Biochemist: The target is the oligopeptide transport ATP-binding protein OppD, from Actinomycetes.

Target sequence: MISVRAQIFDIFDTHRPGMSRKAKTARAEELLTLVGVDPSRLSSFPHELSGGMRQRMMIAMALALDPQVMIMDEPTTALDVVVQRGIIREIMRLREKLGFAVIFITHDLPMLIEISDRIAIMLQGQIVEEGTAEEIYRDPQHEYTRRLLSSFPSLKGERGDFVRTGVSQEGVR

Starting minibinder: MFVFVPPEGGGAPTADELAVLAEAIEDPEARRALEKYVRVYRRLEGQEKLSPWDRTYLILKLLAEVEEEDRQ

Modelled complex:
């Protein structure tokens, strides 16, 4: 069982073997601050973190090496909408500041469509549709894409409807 | 920003699916970065018991090996 600190330090040691302990500590603390987690959490073990905090820490770990691409692999469906929005907003801010590309892999497309540049829809191991977010949203071509979008609440001008639609979308006929 | 939407019930993407995604990325720098990621991801494919955290950690460790090899 390895603490968050030990894992982040090991990543640094693997990639940048000359990095001093002082530099590793400063960078690790900076990373946690960037993702909105108190640096004291470096001494935690991953299983001690809430789902949202664990996700933020995984983002911090992914940013440790100033990546050109950050991949969010199924950013868990266990998080509530408010927590997910907070995480996504921070990633957008970090992307703008640091200039990395972000790839979200998720079945929860509705939350991300308004902020994405490009979207690729996969079915049975093949990309069946790819384009800008606007193209996908306004003129979906593939039946599967249309089905995914039909589960959307109205995203603009209907905030109250979005909340009801979130509940209704599960039970709406 | 890219959003990749795998089929419902598919779980984590396969390395082959990520490779297909890389071909769809127009930015050459982003494409090459994802291609490196796929090389590492393949090594861990099939390890169903890895938590998302452990998978992320191992990918980052193995990525250093691929990047070091490319620098040689």
């Amino acid at each position: 069982m390895i603490s968050v600190r030990a894992q982040i330090f090991d990543i640094f040691d693997t990639h940048r073997p000359g990095m001093s302990r002082k530099a590793k500590t400063a960078r690790a603390e900076e990373l946690l601050t960037l993702v909105g987690v108190d640096p004291s959490r470096l001494s935690s073990f991953p299983h001690e973190l809430s789902g949202g905090m664990r996700q933020r820490m995984m983002i911090a770990m992914a940013l440790a090496l100033d990546p050109q691409v950050m991949i969010m692999d199924e950013p868990t469906t266990a998080l509530d909408v408010v927590v997910q929005r907070g995480i996504i907003r921070e990633i957008m801010r970090l992307r703008e500041k640091l200039g990395f590309a972000v790839i979200f892999i998720t079945h929860d497309l509705p939350m991300l469509i308004e902020i994405s540049d490009r979207i690729a829809i996969m079915l049975q191991g093949q990309i069946v549709e790819e384009g800008t977010a606007e193209e996908i949203y306004r003129d979906p071509q593939h039946e599967y894409t249309r089905r995914l979008l039909s589960s959307f609440p109205s995203l603009k001008g209907e905030r109250g409807d979005f909340v009801r639609t979130g509940v209704s979308q599960e039970g709406v006929r | 920003m890219f959003v990749f939407v795998p089929p419902e019930g598919g779980g984590a993407p396969t390395a082959d699916e990520l490779a297909v995604l890389a071909e769809a990325i127009e930015d050459p720098e982003a494409r090459r970065a994802l291609e490196k990621y796929v090389r590492v991801y393949r090594r861990l494919e099939g390890q169903e018991k890895l938590s998302p955290w452990d998978r992320t950690y191992l990918i980052l460790k193995l990525l250093a090996e691929v990047e070091e090899e490319d620098r040689q």

Structural biologist: Every structure and binding effect here is computed, not measured.

Biochemist: The first candidate is L60P. Leu60, in the binder's third helix, rests on target Ile11 and Met61, and its backbone hydrogen-bonds to His15. Would you expect the swap to destabilise the complex?

Structural biologist: No, predicted stability stays about the same. Proline keeps Ile11 and the backbone bond, trading Met61 for target Leu65. It often disrupts helices, but its nonpolar ring seems to serve this patch adequately. The parent sequence is unchanged.

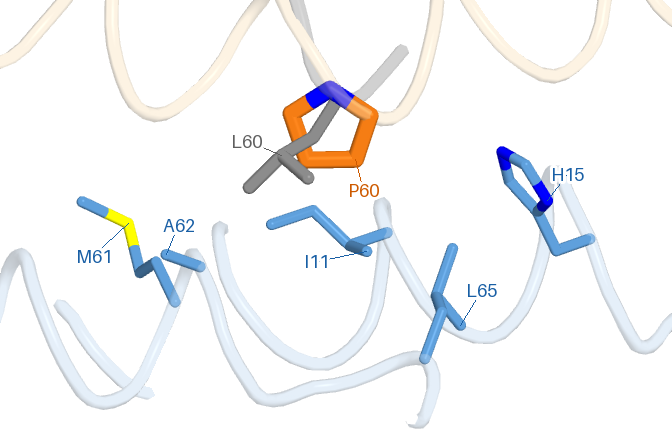
L60P near target Ile11, His15, Met61 and Leu65, with the old side chain gray, the new one orange and target residues blue. Dashes in these pictures mark polar contacts in a single prediction; a bond that most other predictions lack is treated as absent in the text.

Biochemist: Glu17, in the binder's first helix, lies against target Met122 and Gly125, while Leu63, in the third, grazes His15. Is the binder predicted to bind better with E17F+L63K?

Structural biologist: No, about the same. Phe17 touches only Met122, and Lys63 still just brushes His15. Neither finds a new partner, which may explain the lack of change. Both are dropped.

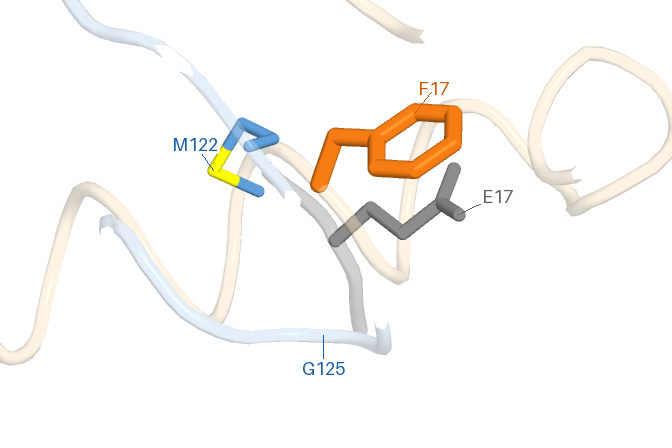
E17F beside target Met122 and Gly125.

Biochemist: Lys61, in the binder's third helix, forms a salt bridge with target Asp10 and a hydrogen bond with Thr14. Tighter or looser predicted binding after K61R?

Structural biologist: Neither, really. Arginine loses the Thr14 bond but keeps the salt bridge, so either positive side chain appears to suit Asp10. Lysine stays.

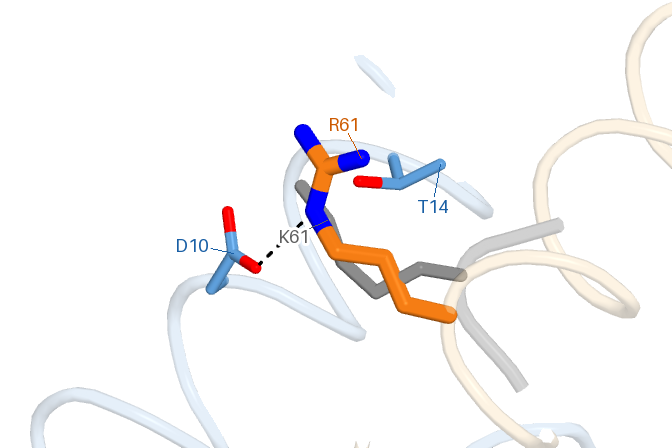
K61R with target Asp10 and Thr14.

Biochemist: Val3, in the binder's strand, packs against target Phe104 and Leu112. Tyr57, in the third helix, contacts target Gln7, Ile11 and Met61 and hydrogen-bonds to Asp10. Weaker or stronger in the model: the binder with V3D+Y57D?

Structural biologist: Far weaker, so the pair is discarded. Asp3 hydrogen-bonds to target Ser116 and the Phe104 backbone, but puts a charge among nonpolar side chains, where shedding water is costly. Asp57 hardly reaches the target and brings negative charge to the region of Asp10. Either swap could be responsible.

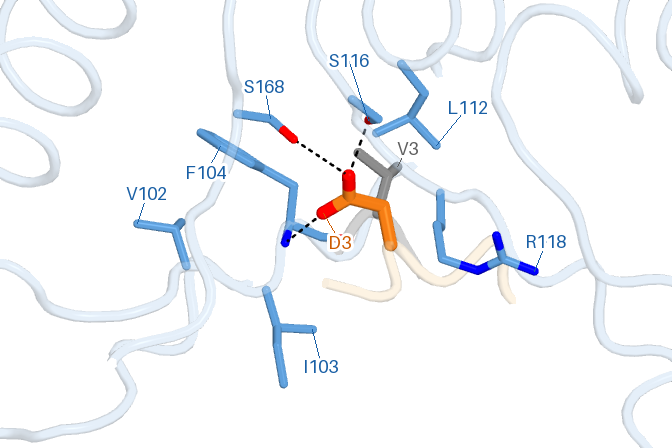
V3D among target Phe104, Leu112 and Ser116.

Biochemist: Pro6 ends the binder's strand, touching target Ile105, Thr106 and His107, with a backbone hydrogen bond to His107. Would you expect P6Y to destabilise the complex?

Structural biologist: No, the complex is likely stabilised. Tyr6 hydrogen-bonds to target Glu74, still packs against Ile105 and Thr106, and pairs its backbone with Thr106. Unlike proline, tyrosine has a backbone NH to donate, so better strand pairing may contribute alongside the side chain's reach. This becomes the parent sequence.

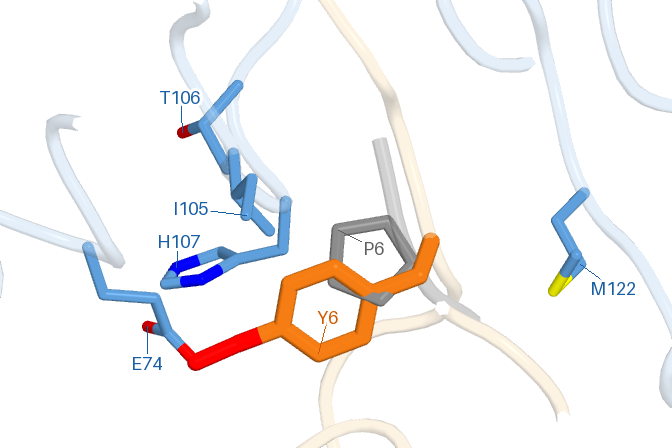
P6Y with target Glu74, Ile105, Thr106 and His107.

Biochemist: The binder's Phe2 pairs its backbone with target Val102 and Phe104 and leans on Arg118 and Ala120. Does the model have it binding better with F2M?

Structural biologist: No, worse. The strand's start slips by a residue: Met2 packs against target Met92, Arg95 and Val102 and pairs with Arg118, while the binder's Met1 leaves Met92 and Phe104. That rearrangement may be unfavorable in this parent, though the contacts don't establish why. Phe2 stays.

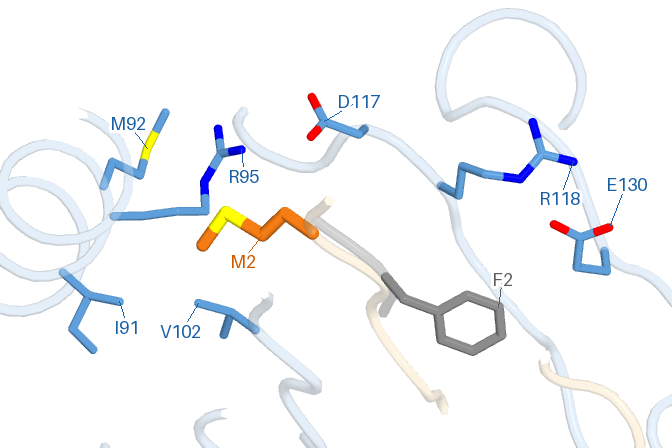
F2M near target Met92, Arg95, Val102 and Arg118.

Biochemist: Leu34, in the binder's second helix, touches target Ile71. Tighter or looser predicted binding after L34F?

Structural biologist: Neither, really. The ring also reaches target Ile103 and Ile105, but the binder's Ile25 loses Ile103. The extra bulk may simply redistribute the packing, and the swap isn't kept.

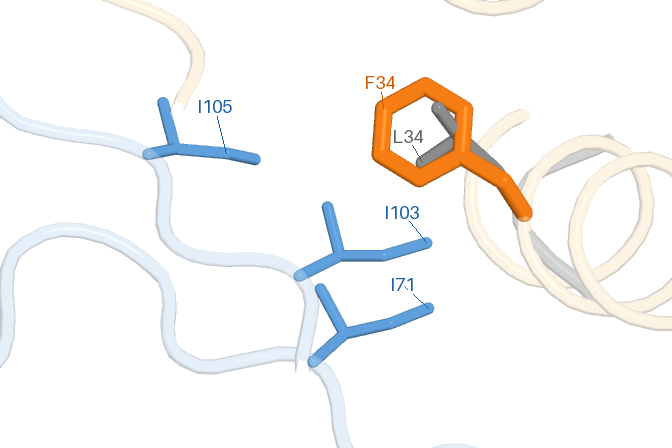
L34F against target Ile71, Ile103 and Ile105.

Biochemist: The binder's Tyr6 hydrogen-bonds to target Glu74 and packs on Ile105 and Thr106. Its Tyr57 contacts Gln7 and Ile11 and hydrogen-bonds to Asp10. Weaker or stronger in the model: the binder with Y6H+Y57E?

Structural biologist: Far weaker, and both are rejected. His6 keeps the Thr106 pairing but leaves Glu74 for target His107 and Tyr144. Glu57 loses Ile11 and sits close to Asp10, negative against negative. Repulsion is plausible, since the other candidate with an acid at 57 also fares badly, but neither isolates that swap.

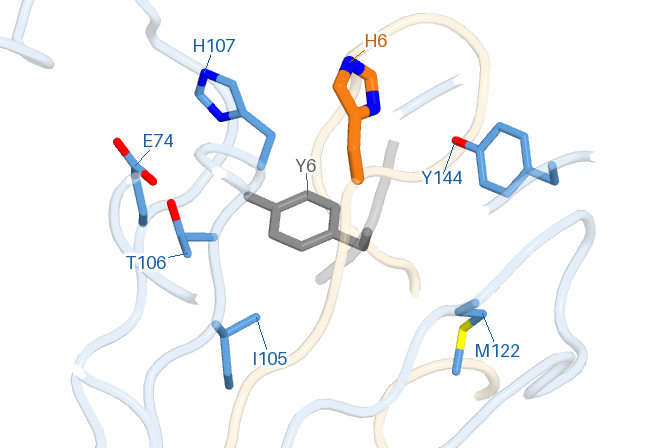
Y6H with target Glu74, Thr106, His107 and Tyr144.

Biochemist: Glu8, in the loop after the binder's strand, rests on target His107. Would you expect E8D to destabilise the complex?

Structural biologist: Yes, it is likely destabilised. The shorter Asp8 moves to target Leu123 and Gln124, hydrogen-bonding to the Gln124 backbone. Further away, the binder's Met1 loses Phe104 and Ile115, and Phe2 loses its pairing with Phe104. The new loop position may disturb the strand, so Glu8 remains.

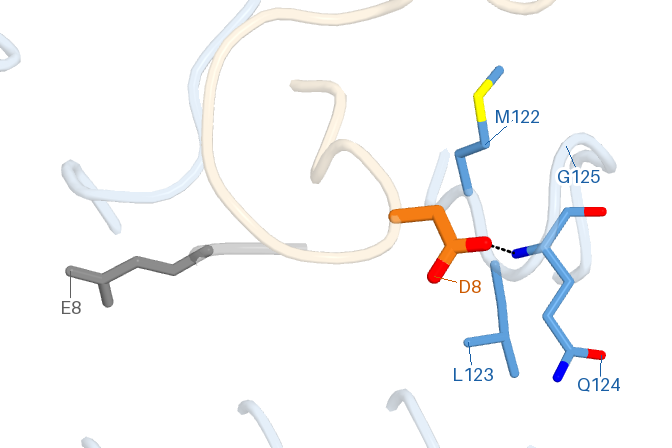
E8D near target Leu123 and Gln124, with the old binder laid onto the new pose.

Biochemist: Glu29, in the binder's second helix, touches and hydrogen-bonds to target Gln68. Is predicted binding better with E29V?

Structural biologist: No, about the same. Valine keeps the contact without the hydrogen bond, suggesting that bond adds little, perhaps because water competes for it. The parent sequence stands.

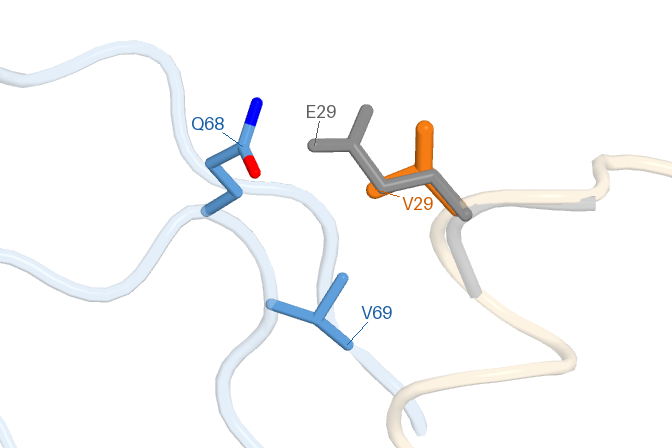
E29V beside target Gln68 and Val69.

Biochemist: Pro52, at the start of the binder's third helix, packs against target Met58. Tighter or looser predicted binding after P52T?

Structural biologist: Looser, so proline stays. Threonine still touches Met58, and the contacts don't explain the loss. Proline often suits the first turn of a helix, and its rigidity might help position the neighboring Trp53.

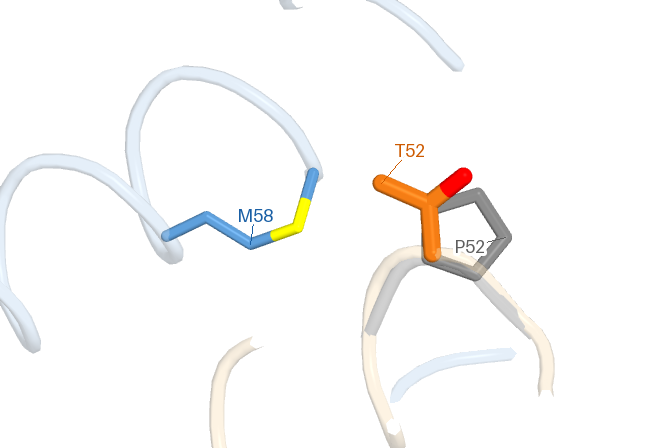
P52T against target Met58.

Biochemist: In the loop after the binder's strand, Pro7 touches target Leu123, while Ala12 has no lasting target contact. Weaker or stronger in the model: the binder with P7R+A12Y?

Structural biologist: Stronger, and the pose shifts. Arg7 packs against target Ile105 and Met122 and pairs its backbone with Thr106, while Tyr12 reaches Asp73 and Glu74. The strand slides by a residue, so the binder's Phe2 replaces Met1 against target Met92, and Tyr6 faces Leu109 and Tyr144. Removing proline may extend the pairing, and the tyrosine adds contact surface, but their effects can't be separated. Both enter the parent sequence.

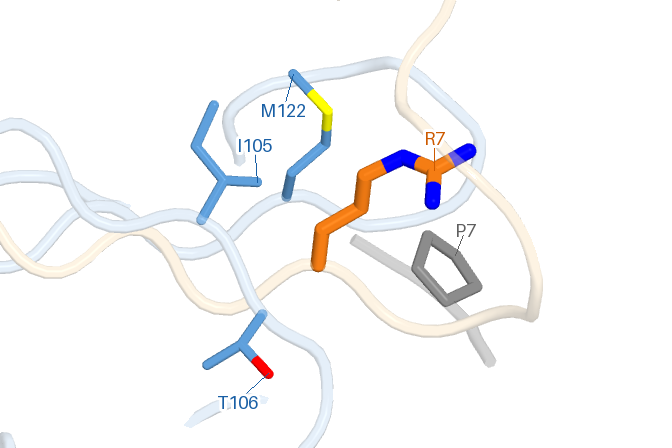
P7R with target Ile105, Thr106 and Met122, with the old binder laid onto the new pose.

Biochemist: Now the binder's Phe2 sits among target Met92, Arg95, Val102, Phe104, Leu112, Ile115 and Ser116. Would you expect F2M to destabilise this complex?

Structural biologist: No, predicted stability is about the same. Methionine loses Val102 and Leu112 but keeps the rest, along with backbone bonds to target Asp117 and Arg118. The strand has already slid in this parent, which may be why the same swap now costs little. Phe2 is retained.

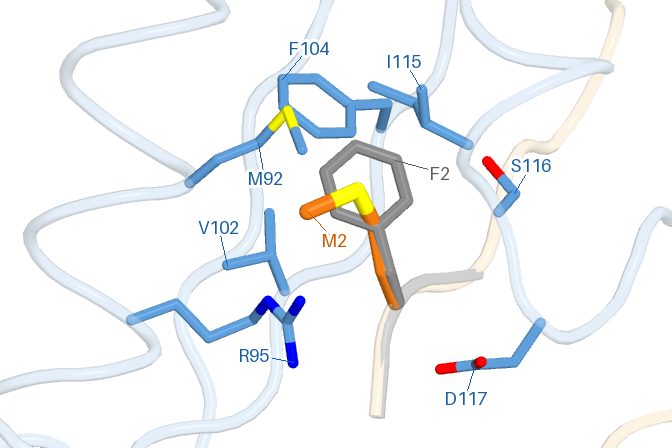
F2M among target Met92, Arg95, Phe104, Ile115 and Ser116.

Biochemist: The binder's Met1 touches target Ala101 and pairs its backbone with Val102. Is the binder predicted to bind better with M1Q?

Structural biologist: No, worse. Glutamine keeps both contacts, so the cause is unclear. The strand's packing does change: Phe2 loses target Leu112 and Ser116, while the binder's Phe4 leaves Thr106 for Phe104, Ile115 and Ser116. A nonpolar first residue may seat it better. Met1 stays.

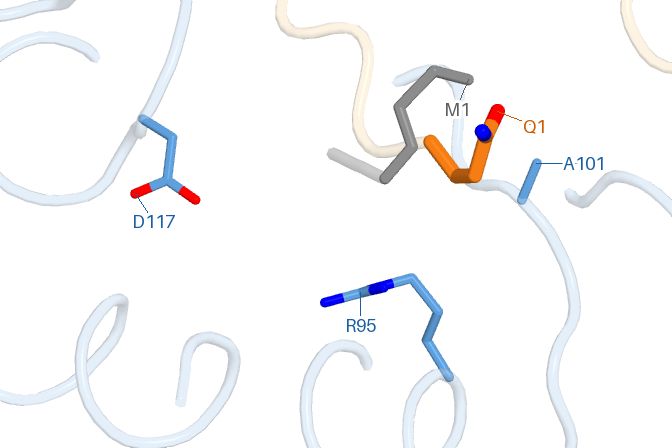
M1Q near target Arg95, Ala101 and Asp117.

Biochemist: Pro13, in the loop before the binder's first helix, lies against target Asp73 and Ile105. Tighter or looser predicted binding after P13A?

Structural biologist: Tighter. Alanine gives up that packing, but its backbone hydrogen-bonds to Asp73. Replacing proline frees an NH, a natural partner for a carboxylate, and that probably outweighs the losses, including the salt bridge between binder Arg55 and Asp73. P13A joins the parent sequence.

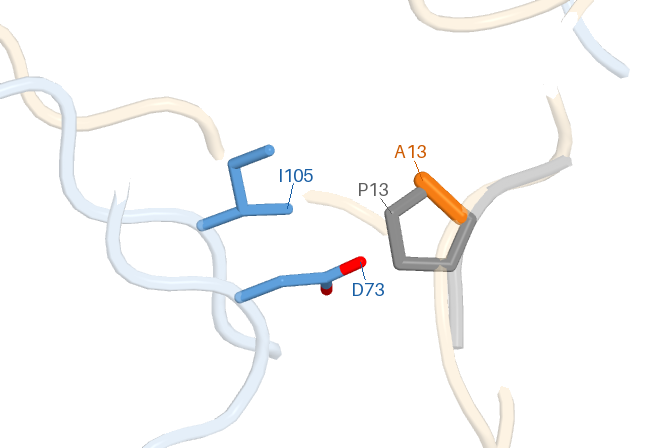
P13A with target Asp73 and Ile105.

Biochemist: Leu21, in the binder's first helix, only skims target Ile103, Ile105, Ala120 and Ile127. Weaker or stronger in the model: the binder with L21Y?

Structural biologist: Neither. Tyrosine packs against Ile103, Ala120 and Ile127, while the binder's Glu17 loses target Gly125. Closer packing here brings no evident gain, and the contacts don't say why. Leucine remains.

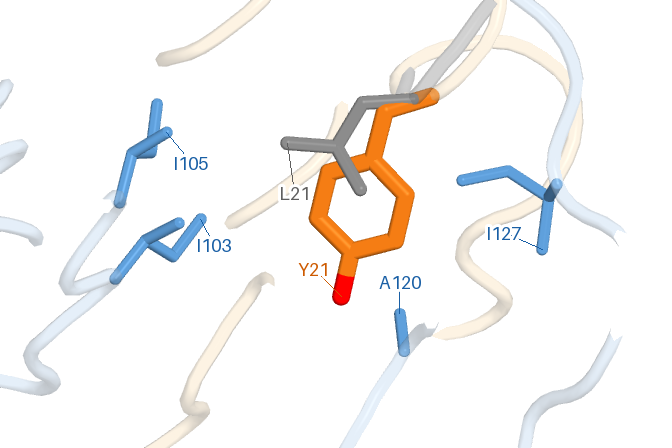
L21Y near target Ile103, Ile105, Ala120 and Ile127.

Biochemist: The binder's Tyr57 still contacts target Gln7 and Ile11 and hydrogen-bonds to Asp10. Would you expect Y57K to destabilise the complex?

Structural biologist: No, stability likely stays the same. Lys57 packs against and hydrogen-bonds to Gln7, though it loses Ile11 and Asp10, and the binder's Lys61 loses its salt bridge. So the ring seems dispensable, which makes negative charge a likelier problem with the earlier acids than losing tyrosine. The swap isn't carried forward.

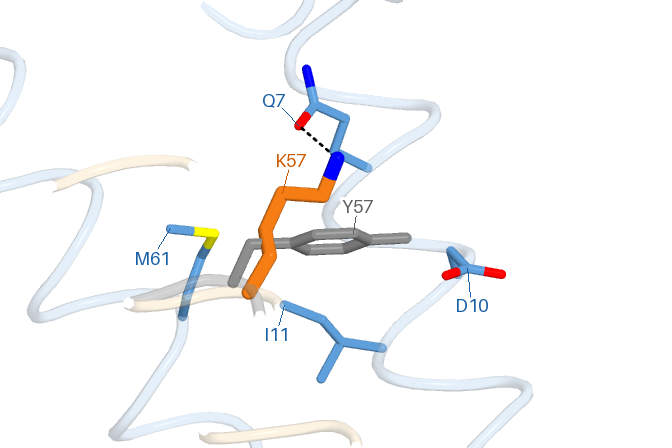
Y57K near target Gln7, Asp10 and Ile11.

Biochemist: The binder's Tyr6 now packs against target His107, Leu109, Ile121, Tyr144 and Leu148. Its Leu60 touches Ile11, Met61, Ala62 and Leu65, with a backbone bond to His15. Is predicted binding better with Y6H+L60F?

Structural biologist: No, about the same, so neither is kept. His6 loses Leu109 but hydrogen-bonds to Tyr144, and Phe60 loses Ile11 and His15. The binder's Glu8 gains backbone pairing with target Met122, so gains and losses may cancel. Histidine's acceptability here adds to the suspicion of Glu57 in the earlier pair, although the pose differs.

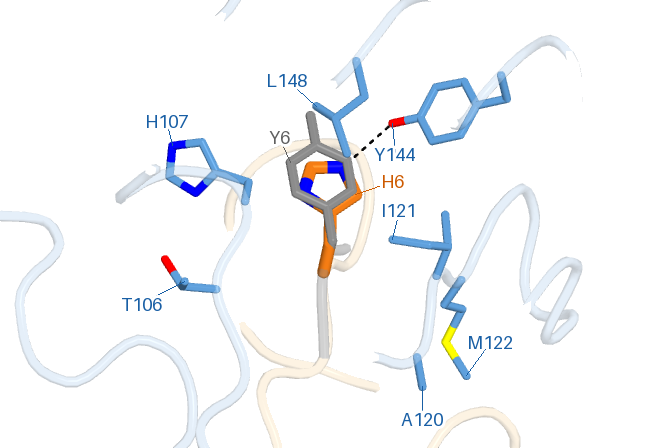
Y6H among target His107, Ile121, Tyr144 and Leu148.

Biochemist: Which design is best overall?

Structural biologist: The one carrying P6Y+P7R+A12Y+P13A. It is predicted to bind far better than the start, with a confidently modelled interface.

Final sequence: MFVFVYREGGGYATADELAVLAEAIEDPEARRALEKYVRVYRRLEGQEKLSPWDRTYLILKLLAEVEEEDRQ

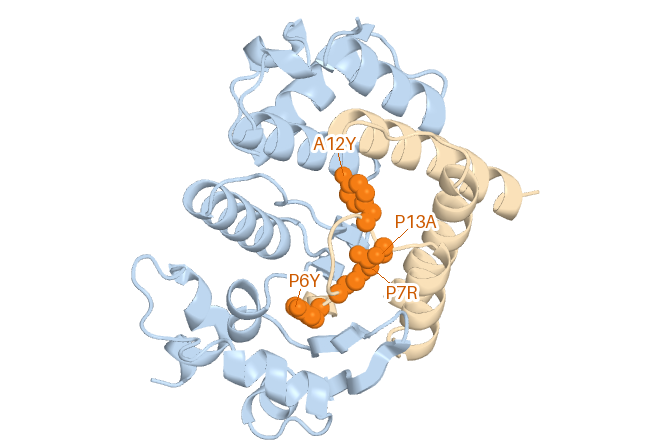
The final complex, with the target pale blue, the binder pale orange and side chains that differ from the start as orange spheres.

Biochemist: What does this target want from a binder?

Structural biologist: The predictions favor a strand paired on both sides, with target Val102 to Thr106 and Asp117 to Met122. Its side chains are mostly large and nonpolar: Met1 by target Ala101, phenylalanine or methionine at 2 against Met92 and Phe104, Phe4 against Leu109 and Leu112, and a ring at 6 by Tyr144. Every improvement replaces a proline, at 6, 7 or 13, and adds backbone hydrogen bonding at that position. Tyr12 covers target Asp73 and Glu74, though its own contribution is unknown.

The binder's third helix supplies the other main patch. Pro52 meets target Met58, and Trp53, never varied, packs among Val4, Met57, Met58 and Met61. Position 57 takes tyrosine or lysine, 60 something nonpolar, and 61 a positive side chain for target Asp10.

The predictions argue against P52T, M1Q and E8D, and against acids at 57 or 3, though those appear only in paired swaps. Larger rings at 17, 21 and 34 bring no predicted gain.